Mutating a nanobody against a PemK/MazF family toxin

The starting design was a 124-residue nanobody (VHH) that sat with all three CDRs against a PemK/MazF family toxin from a type II toxin-antitoxin system. Every structure here was predicted and every binding outcome inferred from those predictions, with nothing measured.

Target sequence: MTIYEQGDIVLVPFPFTDLTAVKKRPALVVSANWYNKRYRDVVLVAVTSRVPHILDELDYRITESDFKTGKLYKDSVVKLGKVFTIENSLIHRKVCGLRSQTMEEILDRLDGVYREHVV

Starting nanobody: QVQLVESGGGLVQAGGSLTLSCVASGRPISNYVVGWFRQAPGKEREFVAAISVSGSETNYADSVKGRFTISRDDAKNTVYLQMNSLKPEETAVYYCAAGTVVEVRALRGRPKYWGQGTQVTVSS

The two are predicted to dock like this:
């Protein structure tokens, strides 16, 4: 069984109501490595190559400077509000990995999605 | 990783206007909530204005509301502060700052990256 790490971008089957095909989509592993080693599920955030001219508050754009290993060949957006889990056996493969500095920024933003801020 | 460089400071008479620019390099400015802080001699750095990632939300210090306008042009990797009706007490070094926060108001307490500052001097 392959163990995926925080910061990996992986291909996952993304369910549609389509009777004929399940498309594979990139997703970012955001669950911590201790979690990924202990449990059969991983926590993912959706990634899309559709980059808008103006980013939404929950978009994080990744470019070629953000990769530690491999790369995505198009600029892509991490959709911080589209969090989901799947069983790790359903992940097809790792495509690339983000630098730790990029992951720190993404995790900071995710904290802001869940933690109510007191001013 | 992101470097912020301010420009547009200078000497202006009271009641005048200036536009400050903050140009980012190394990383796209589009991922950040961006804002302006200022520090007058002998005083603590204070919040001036911030703009959200999308540009749809802004936050201003009470002392500048109605006179200052923050805006962003992510295609140029630049954030602007338009300062109108300037007062002598607004003489300060103005700093651009960026944060990895979601809410625009969170920048006040959580800036992460800083520019080197640009001097604004408002004469009577």
């Amino acid at each position: 069984m392959t163990i995926y790490e925080q910061g990996d971008i992986v291909l996952v089957p993304f369910p549609f109501t389509d009777l004929t095909a399940v498309k594979k989509r990139p997703a970012l592993v955001v669950s911590a490595n201790w979690y990924n080693k202990r449990y059969r599920d991983v926590v993912l955030v959706a990634v899309t190559s559709r980059v808008p001219h103006i980013l939404d508050e929950l978009d994080y754009r990744i470019t070629e400077s953000d990769f530690k290993t491999g790369k995505l060949y198009k600029d892509s957006v991490v959709k911080l509000g589209k969090v989901f889990t799947i069983e790790n056996s359903l992940i097809h493969r790792k495509v690339c990995g983000l630098r730790s500095q990029t992951m720190e920024e993404i995790l900071d933003r995710l904290d802001g999605v869940y933690r109510e801020h007191v001013v | 990783q992101v470097q912020l460089v301010e420009s547009g400071g200078g000497l202006v008479q009271a009641g005048g206007s200036l536009t400050l620019s903050c140009v980012a390099s190394g990383r796209p400015i589009s991922n950040y909530v961006v804002g302006w802080f200022r520090q007058a001699p002998g005083k603590e750095r204070e919040f001036v204005a911030a703009i959200s990632v999308s540009g749809s939300e802004t936050n201003y210090a009470d002392s500048v509301k109605g006179r200052f306008t923050i805006s962003r042009d992510d295609a140029k990797n630049t954030v602007y502060l338009q300062m109108n009706s300037l007062k002598p007490e607004e003489t300060a070094v103005y700093y651009c700052a960026a944060g990895t926060v979601v809410e625009v108001r969170a920048l006040r307490g959580r800036p992460k990256y800083w520019g080197q500052g640009t001097q604004v001097t408002v004469s009577s």

Numbering runs sequentially along each chain and follows no antibody scheme. In CDR1, Arg27 formed salt bridges with target Asp66 and Glu105, while Asn31 lay against a target strand. CDR2 gathered its hydrogen bonds around target Glu57. CDR3 covered the target helix carrying Glu105, Asp108 and Arg109. Each variant was made from, and compared with, the best design so far, called the template.

1. Mutating valine 102 to proline in CDR3 was predicted to be very damaging. Valine had nestled against target Leu58, Arg109 and Gly112, whereas proline reached only Gly112. The reduced packing may have mattered, as may the constraint that proline places on a loop's backbone.

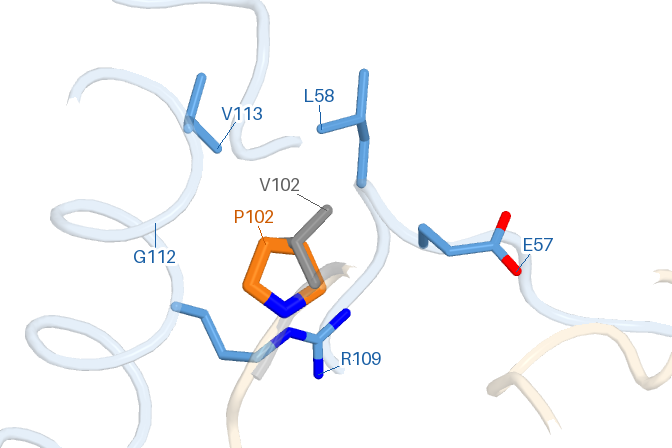
Valine 102 to proline, with the old side chain in gray, the new one in orange and target residues, including Leu58, Arg109 and Gly112, in blue. Only one of the repeated predictions is pictured each time, with dashes for its possible hydrogen bonds; the text goes by what most predictions agree on, which may be fewer bonds.

2. With arginine 27 to leucine in CDR1, predicted affinity fell sharply. Besides its salt bridges, arginine had hydrogen-bonded to target Tyr60 and Thr102. The variant could not be placed reliably, plausibly because leucine offers neither charge nor hydrogen bonds to this acidic site.

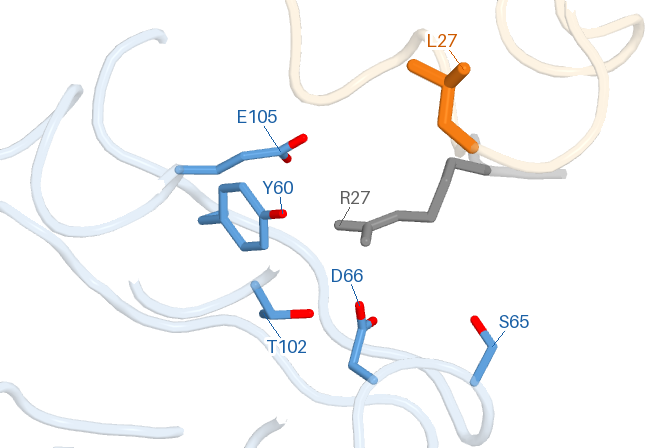
Arginine 27 to leucine, overlaid on the template's pose, near target Tyr60, Asp66, Thr102 and Glu105.

3. Changing tyrosine 32 to arginine in CDR1 was predicted to impair binding severely. Tyrosine had rested against target Glu105 and hydrogen-bonded to it, and no dependable pose emerged with arginine. An opposite charge was apparently no substitute for the ring's shape and well-placed hydroxyl.

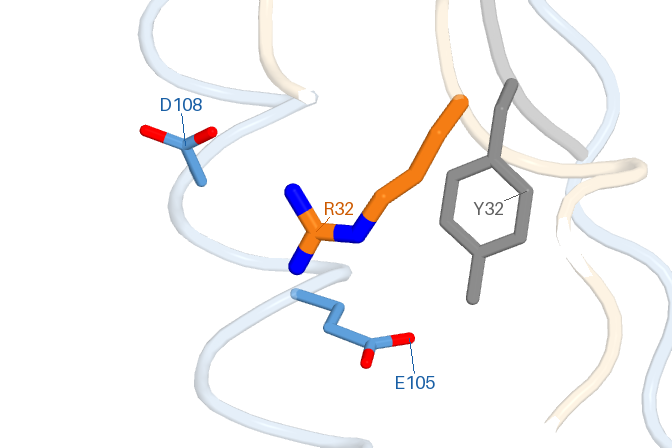
Tyrosine 32 to arginine beside target Glu105 and Asp108.

4. A variant combining valine 53 to glycine in CDR2 with alanine 106 to leucine in CDR3 was predicted to bind better, and it became the template. Gly53 gave up valine's packing against target Leu55 and Glu57 but kept the backbone hydrogen bond to Glu57. Leu106 reached target His117, where alanine had made no lasting contact. Binder Arg105 also gained a hydrogen bond to that histidine's backbone, and binder Pro28 settled against target Arg61. The wider footprint may explain the gain, but neither mutation was tested alone.

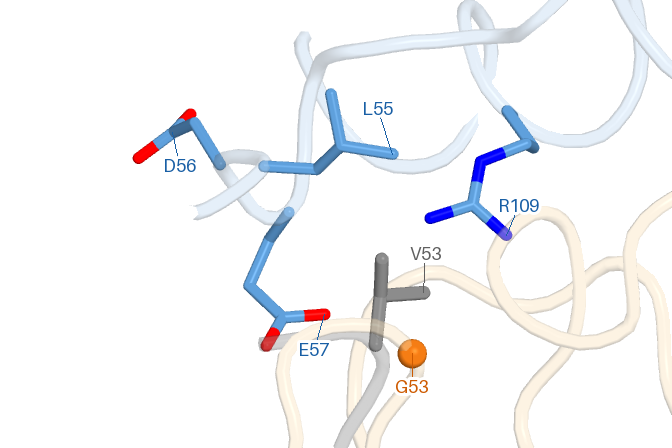
Valine 53 to glycine near target Leu55, Asp56, Glu57 and Arg109.

5. The CDR1 mutation asparagine 31 to tryptophan was predicted to be very harmful. Asparagine had leaned on target Tyr60 and hydrogen-bonded to the backbone of target Arg61, while its own backbone bonded to target Arg109. The variant's placement was uncertain, but tryptophan was probably too bulky to take over the small amide's role.

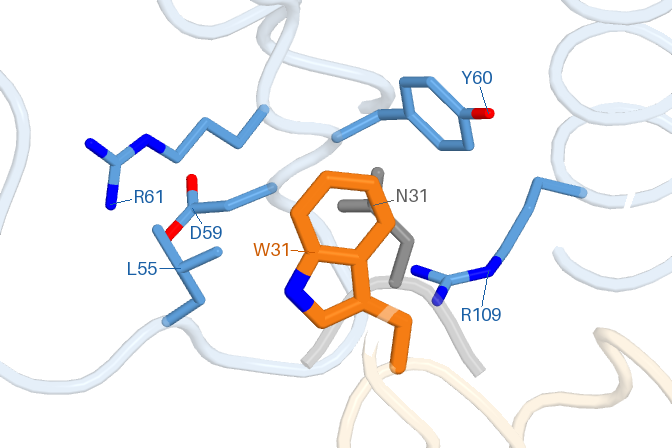
Asparagine 31 to tryptophan with target Tyr60, Arg61 and Arg109.

6. Predicted affinity fell steeply on mutating threonine 100 to serine in CDR3. Threonine had touched target Glu105 and Asp108 and hydrogen-bonded to the latter. Serine stayed against Glu105 but left Asp108, bonding instead to the Glu105 backbone and target Arg109. Binder Ser54 stopped packing against target Glu57, and two CDR3 hydrogen bonds disappeared: from the Val101 backbone to target Arg109, and from Arg105 to the target His117 backbone. Threonine's methyl group may have kept both its hydroxyl and the loop oriented.

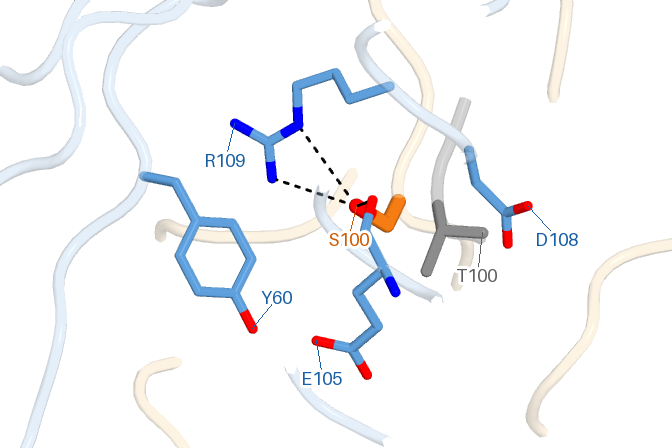
Threonine 100 to serine among target Glu105, Asp108 and Arg109.

7. The variant with glycine 55 to leucine in CDR2 was predicted to bind much worse. Glycine had only grazed target Glu57, and leucine found no stable partner. Binder Leu106 picked up target Val119, but the hydrogen bonds from binder Gly53, Val101 and Arg105 were lost. Glycine may have allowed a turn that leucine could not easily adopt.

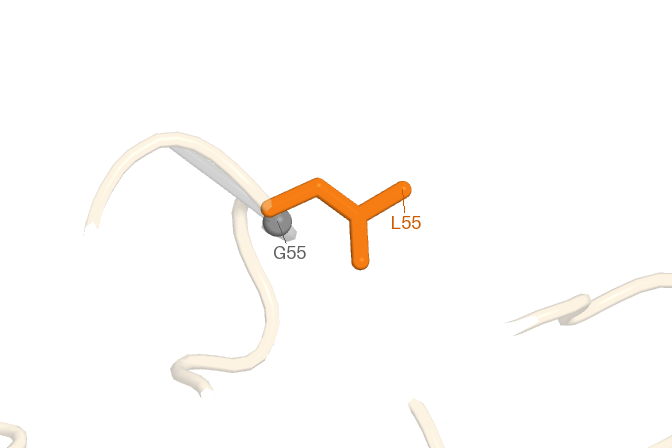
Glycine 55 to leucine, with no target residue near enough to be drawn.

8. Together, serine 52 to arginine and serine 54 to alanine in CDR2 were predicted to impair binding. Both serines had hydrogen-bonded to target Glu57. Arg52 formed a salt bridge with it instead, while Ala54 lay against target Leu55 and Asp56. Binder Gly53, Val101 and Arg105 lost their hydrogen bonds too. The glutamate seemed to prefer a cradle of small donors to one long, charged partner.

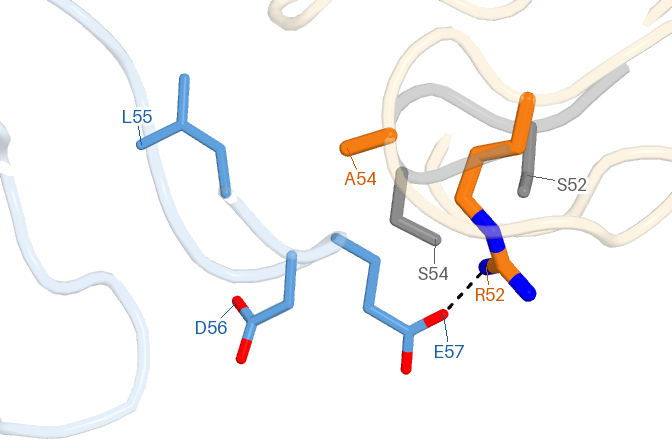
Serine 52 to arginine and serine 54 to alanine beside target Leu55, Asp56 and Glu57.

9. Pairing serine 30 to arginine in CDR1 with glycine 53 to lysine in CDR2 was predicted to be highly damaging. Ser30 had brushed target Leu55 and Arg61, and the Gly53 backbone had bonded to target Glu57. No trustworthy pose was found. The long, positive side chains may have been crowded or repelled by nearby target arginines, though their effects could not be separated.

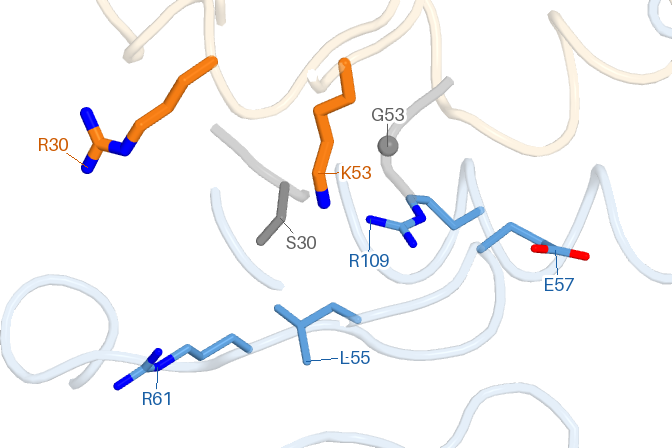
Serine 30 to arginine and glycine 53 to lysine near target Leu55, Glu57, Arg61 and Arg109.

10. Predicted affinity fell when valine 102 to proline was combined with glycine 109 to serine in CDR3. This time proline kept valine's contacts with target Leu58, Arg109 and Gly112, and binder position 109 had no consistent contact before or after. The hydrogen bonds from binder Val101 and Arg105 vanished, however, suggesting a shift in the loop that either mutation could have caused.

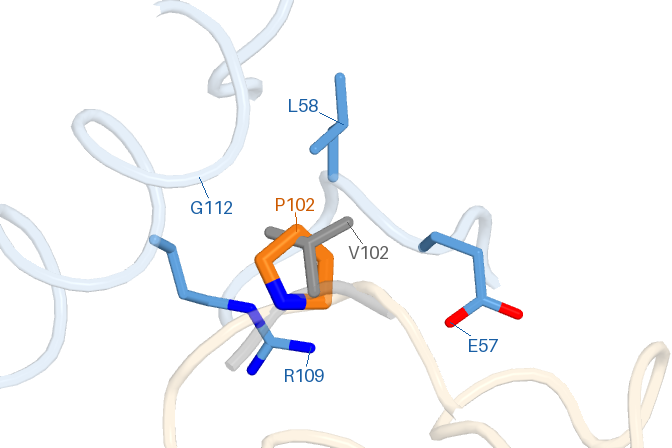
Valine 102 to proline with target Leu58, Arg109 and Gly112.

11. In CDR3, arginine 105 to lysine plus tyrosine 113 to arginine was predicted to be strongly harmful. Lysine did not maintain arginine's hydrogen bond to the target His117 backbone, and Arg113 lost the tyrosine's packing and hydrogen bond with target Glu105. Neither new residue engaged the target steadily, so either loss could have contributed.

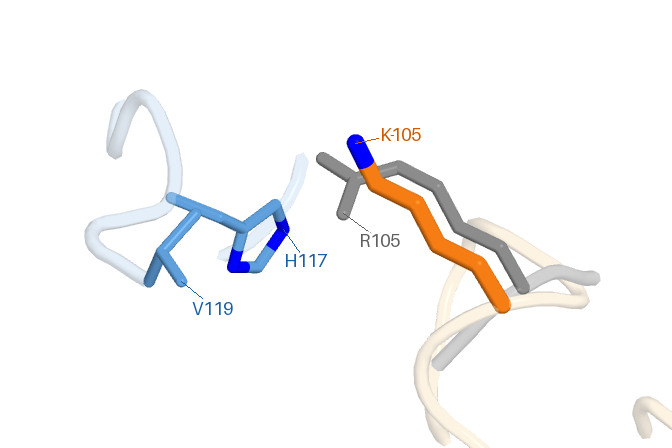
Arginine 105 to lysine near target His117 and Val119.

12. The nanobody was predicted to bind far worse with proline 28 to aspartate in CDR1 and serine 54 to lysine in CDR2. Proline had rested on target Arg61 and Thr63, and serine had helped hold target Glu57. The new contacts could not be modelled with confidence. Losing proline's rigidity, serine's hydroxyl or both may have outweighed any charge attraction.

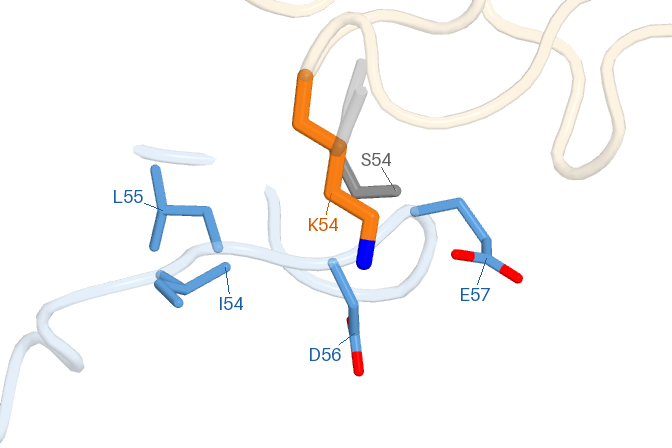
Serine 54 to lysine beside target Leu55, Asp56 and Glu57.

13. Introducing arginine 27 to tyrosine in CDR1 and leucine 106 to isoleucine in CDR3 was predicted to impair binding greatly. Arginine had bridged target Asp66 and Glu105, and leucine had touched target His117. The variant had no reliable placement. Given variant 2, the missing charge was the likelier cause, although isoleucine's different branching may also have hurt.

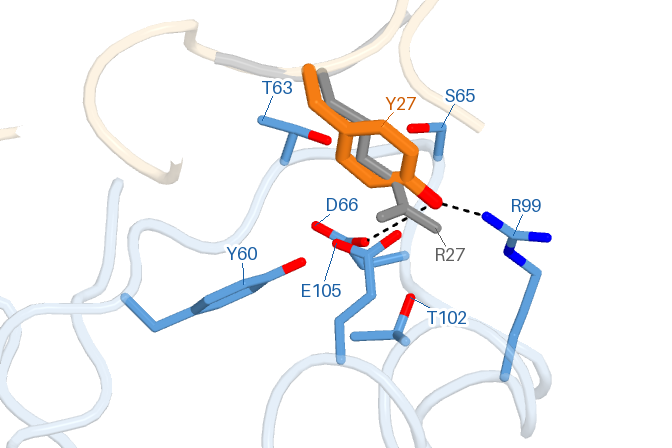
Arginine 27 to tyrosine among target Tyr60, Asp66, Thr102 and Glu105.

14. With arginine 27 to asparagine in CDR1 and threonine 100 to aspartate in CDR3, predicted affinity fell a long way. No convincing pose was obtained, so the explanation rests on chemistry. Asparagine could not replace arginine's salt bridges, and aspartate put a negative charge where threonine had touched target Glu105 and Asp108.

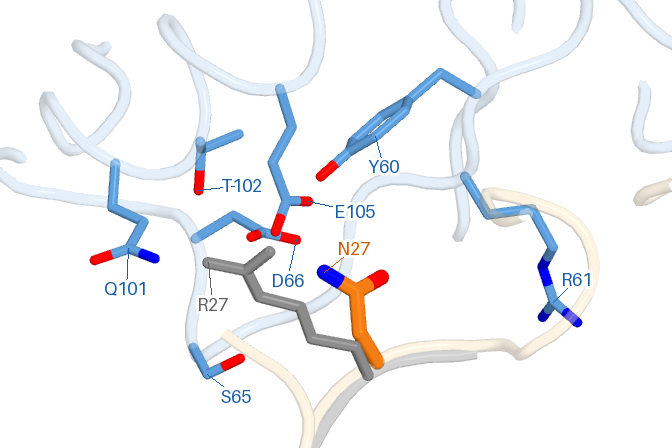
Arginine 27 to asparagine, overlaid on the template's pose, near target Tyr60, Asp66, Thr102 and Glu105.

15. Mutating arginine 27 to lysine in CDR1 was predicted to be advantageous, and this variant became the template. Lysine kept the salt bridges to target Asp66 and Glu105 and the hydrogen bond to target Tyr60, and it added packing against Asp66. The bond to target Thr102 was lost, as was that between binder Val101 and target Arg109, so neither seemed essential. Retaining the charge probably set lysine apart from the other replacements, but the contacts did not clearly explain its edge over arginine.

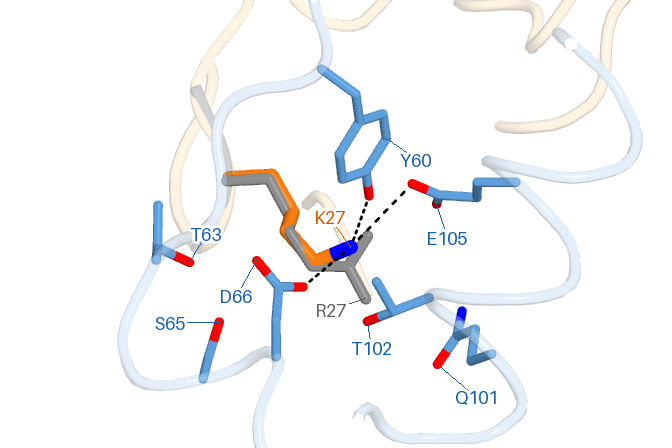
Arginine 27 to lysine with target Tyr60, Asp66, Thr102 and Glu105.

The best design carried arginine 27 to lysine, valine 53 to glycine and alanine 106 to leucine. It was predicted to bind far better than the starting nanobody, with a confidently modelled interface.

Final sequence: QVQLVESGGGLVQAGGSLTLSCVASGKPISNYVVGWFRQAPGKEREFVAAISGSGSETNYADSVKGRFTISRDDAKNTVYLQMNSLKPEETAVYYCAAGTVVEVRLLRGRPKYWGQGTQVTVSS

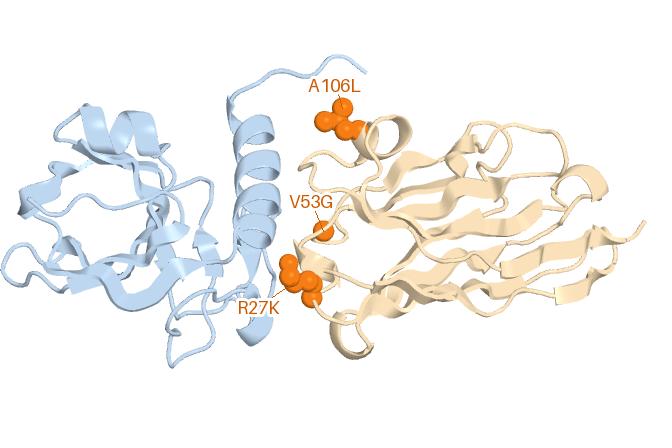
The final complex, with the target in pale blue, the nanobody in pale orange and side chains that differ from the start as orange spheres.

Against this largely acidic site, the predictions favored a long, positive side chain at binder position 27, with lysine ahead of arginine, to span target Asp66 and Glu105. They favored keeping binder Tyr32, Thr100 and probably Tyr113 around target Glu105 and Asp108, and a compact Asn31 against the target strand. Target Glu57 was best served by a CDR2 of small residues: Ser52, Gly53, Ser54 and Gly55. In CDR3, the preferred design used Val102 for packing and reached target His117 with Arg105 and Leu106, although the benefit of Leu106 was never separated from that of Gly53.

The predictions disfavored a neutral residue at binder position 27, bulk at 31 or 55, proline at 102 and even the trimming of Thr100 to serine. They also argued against adding positive charge simply because the target is acidic: every variant that put arginine or lysine at a new position was predicted to bind worse.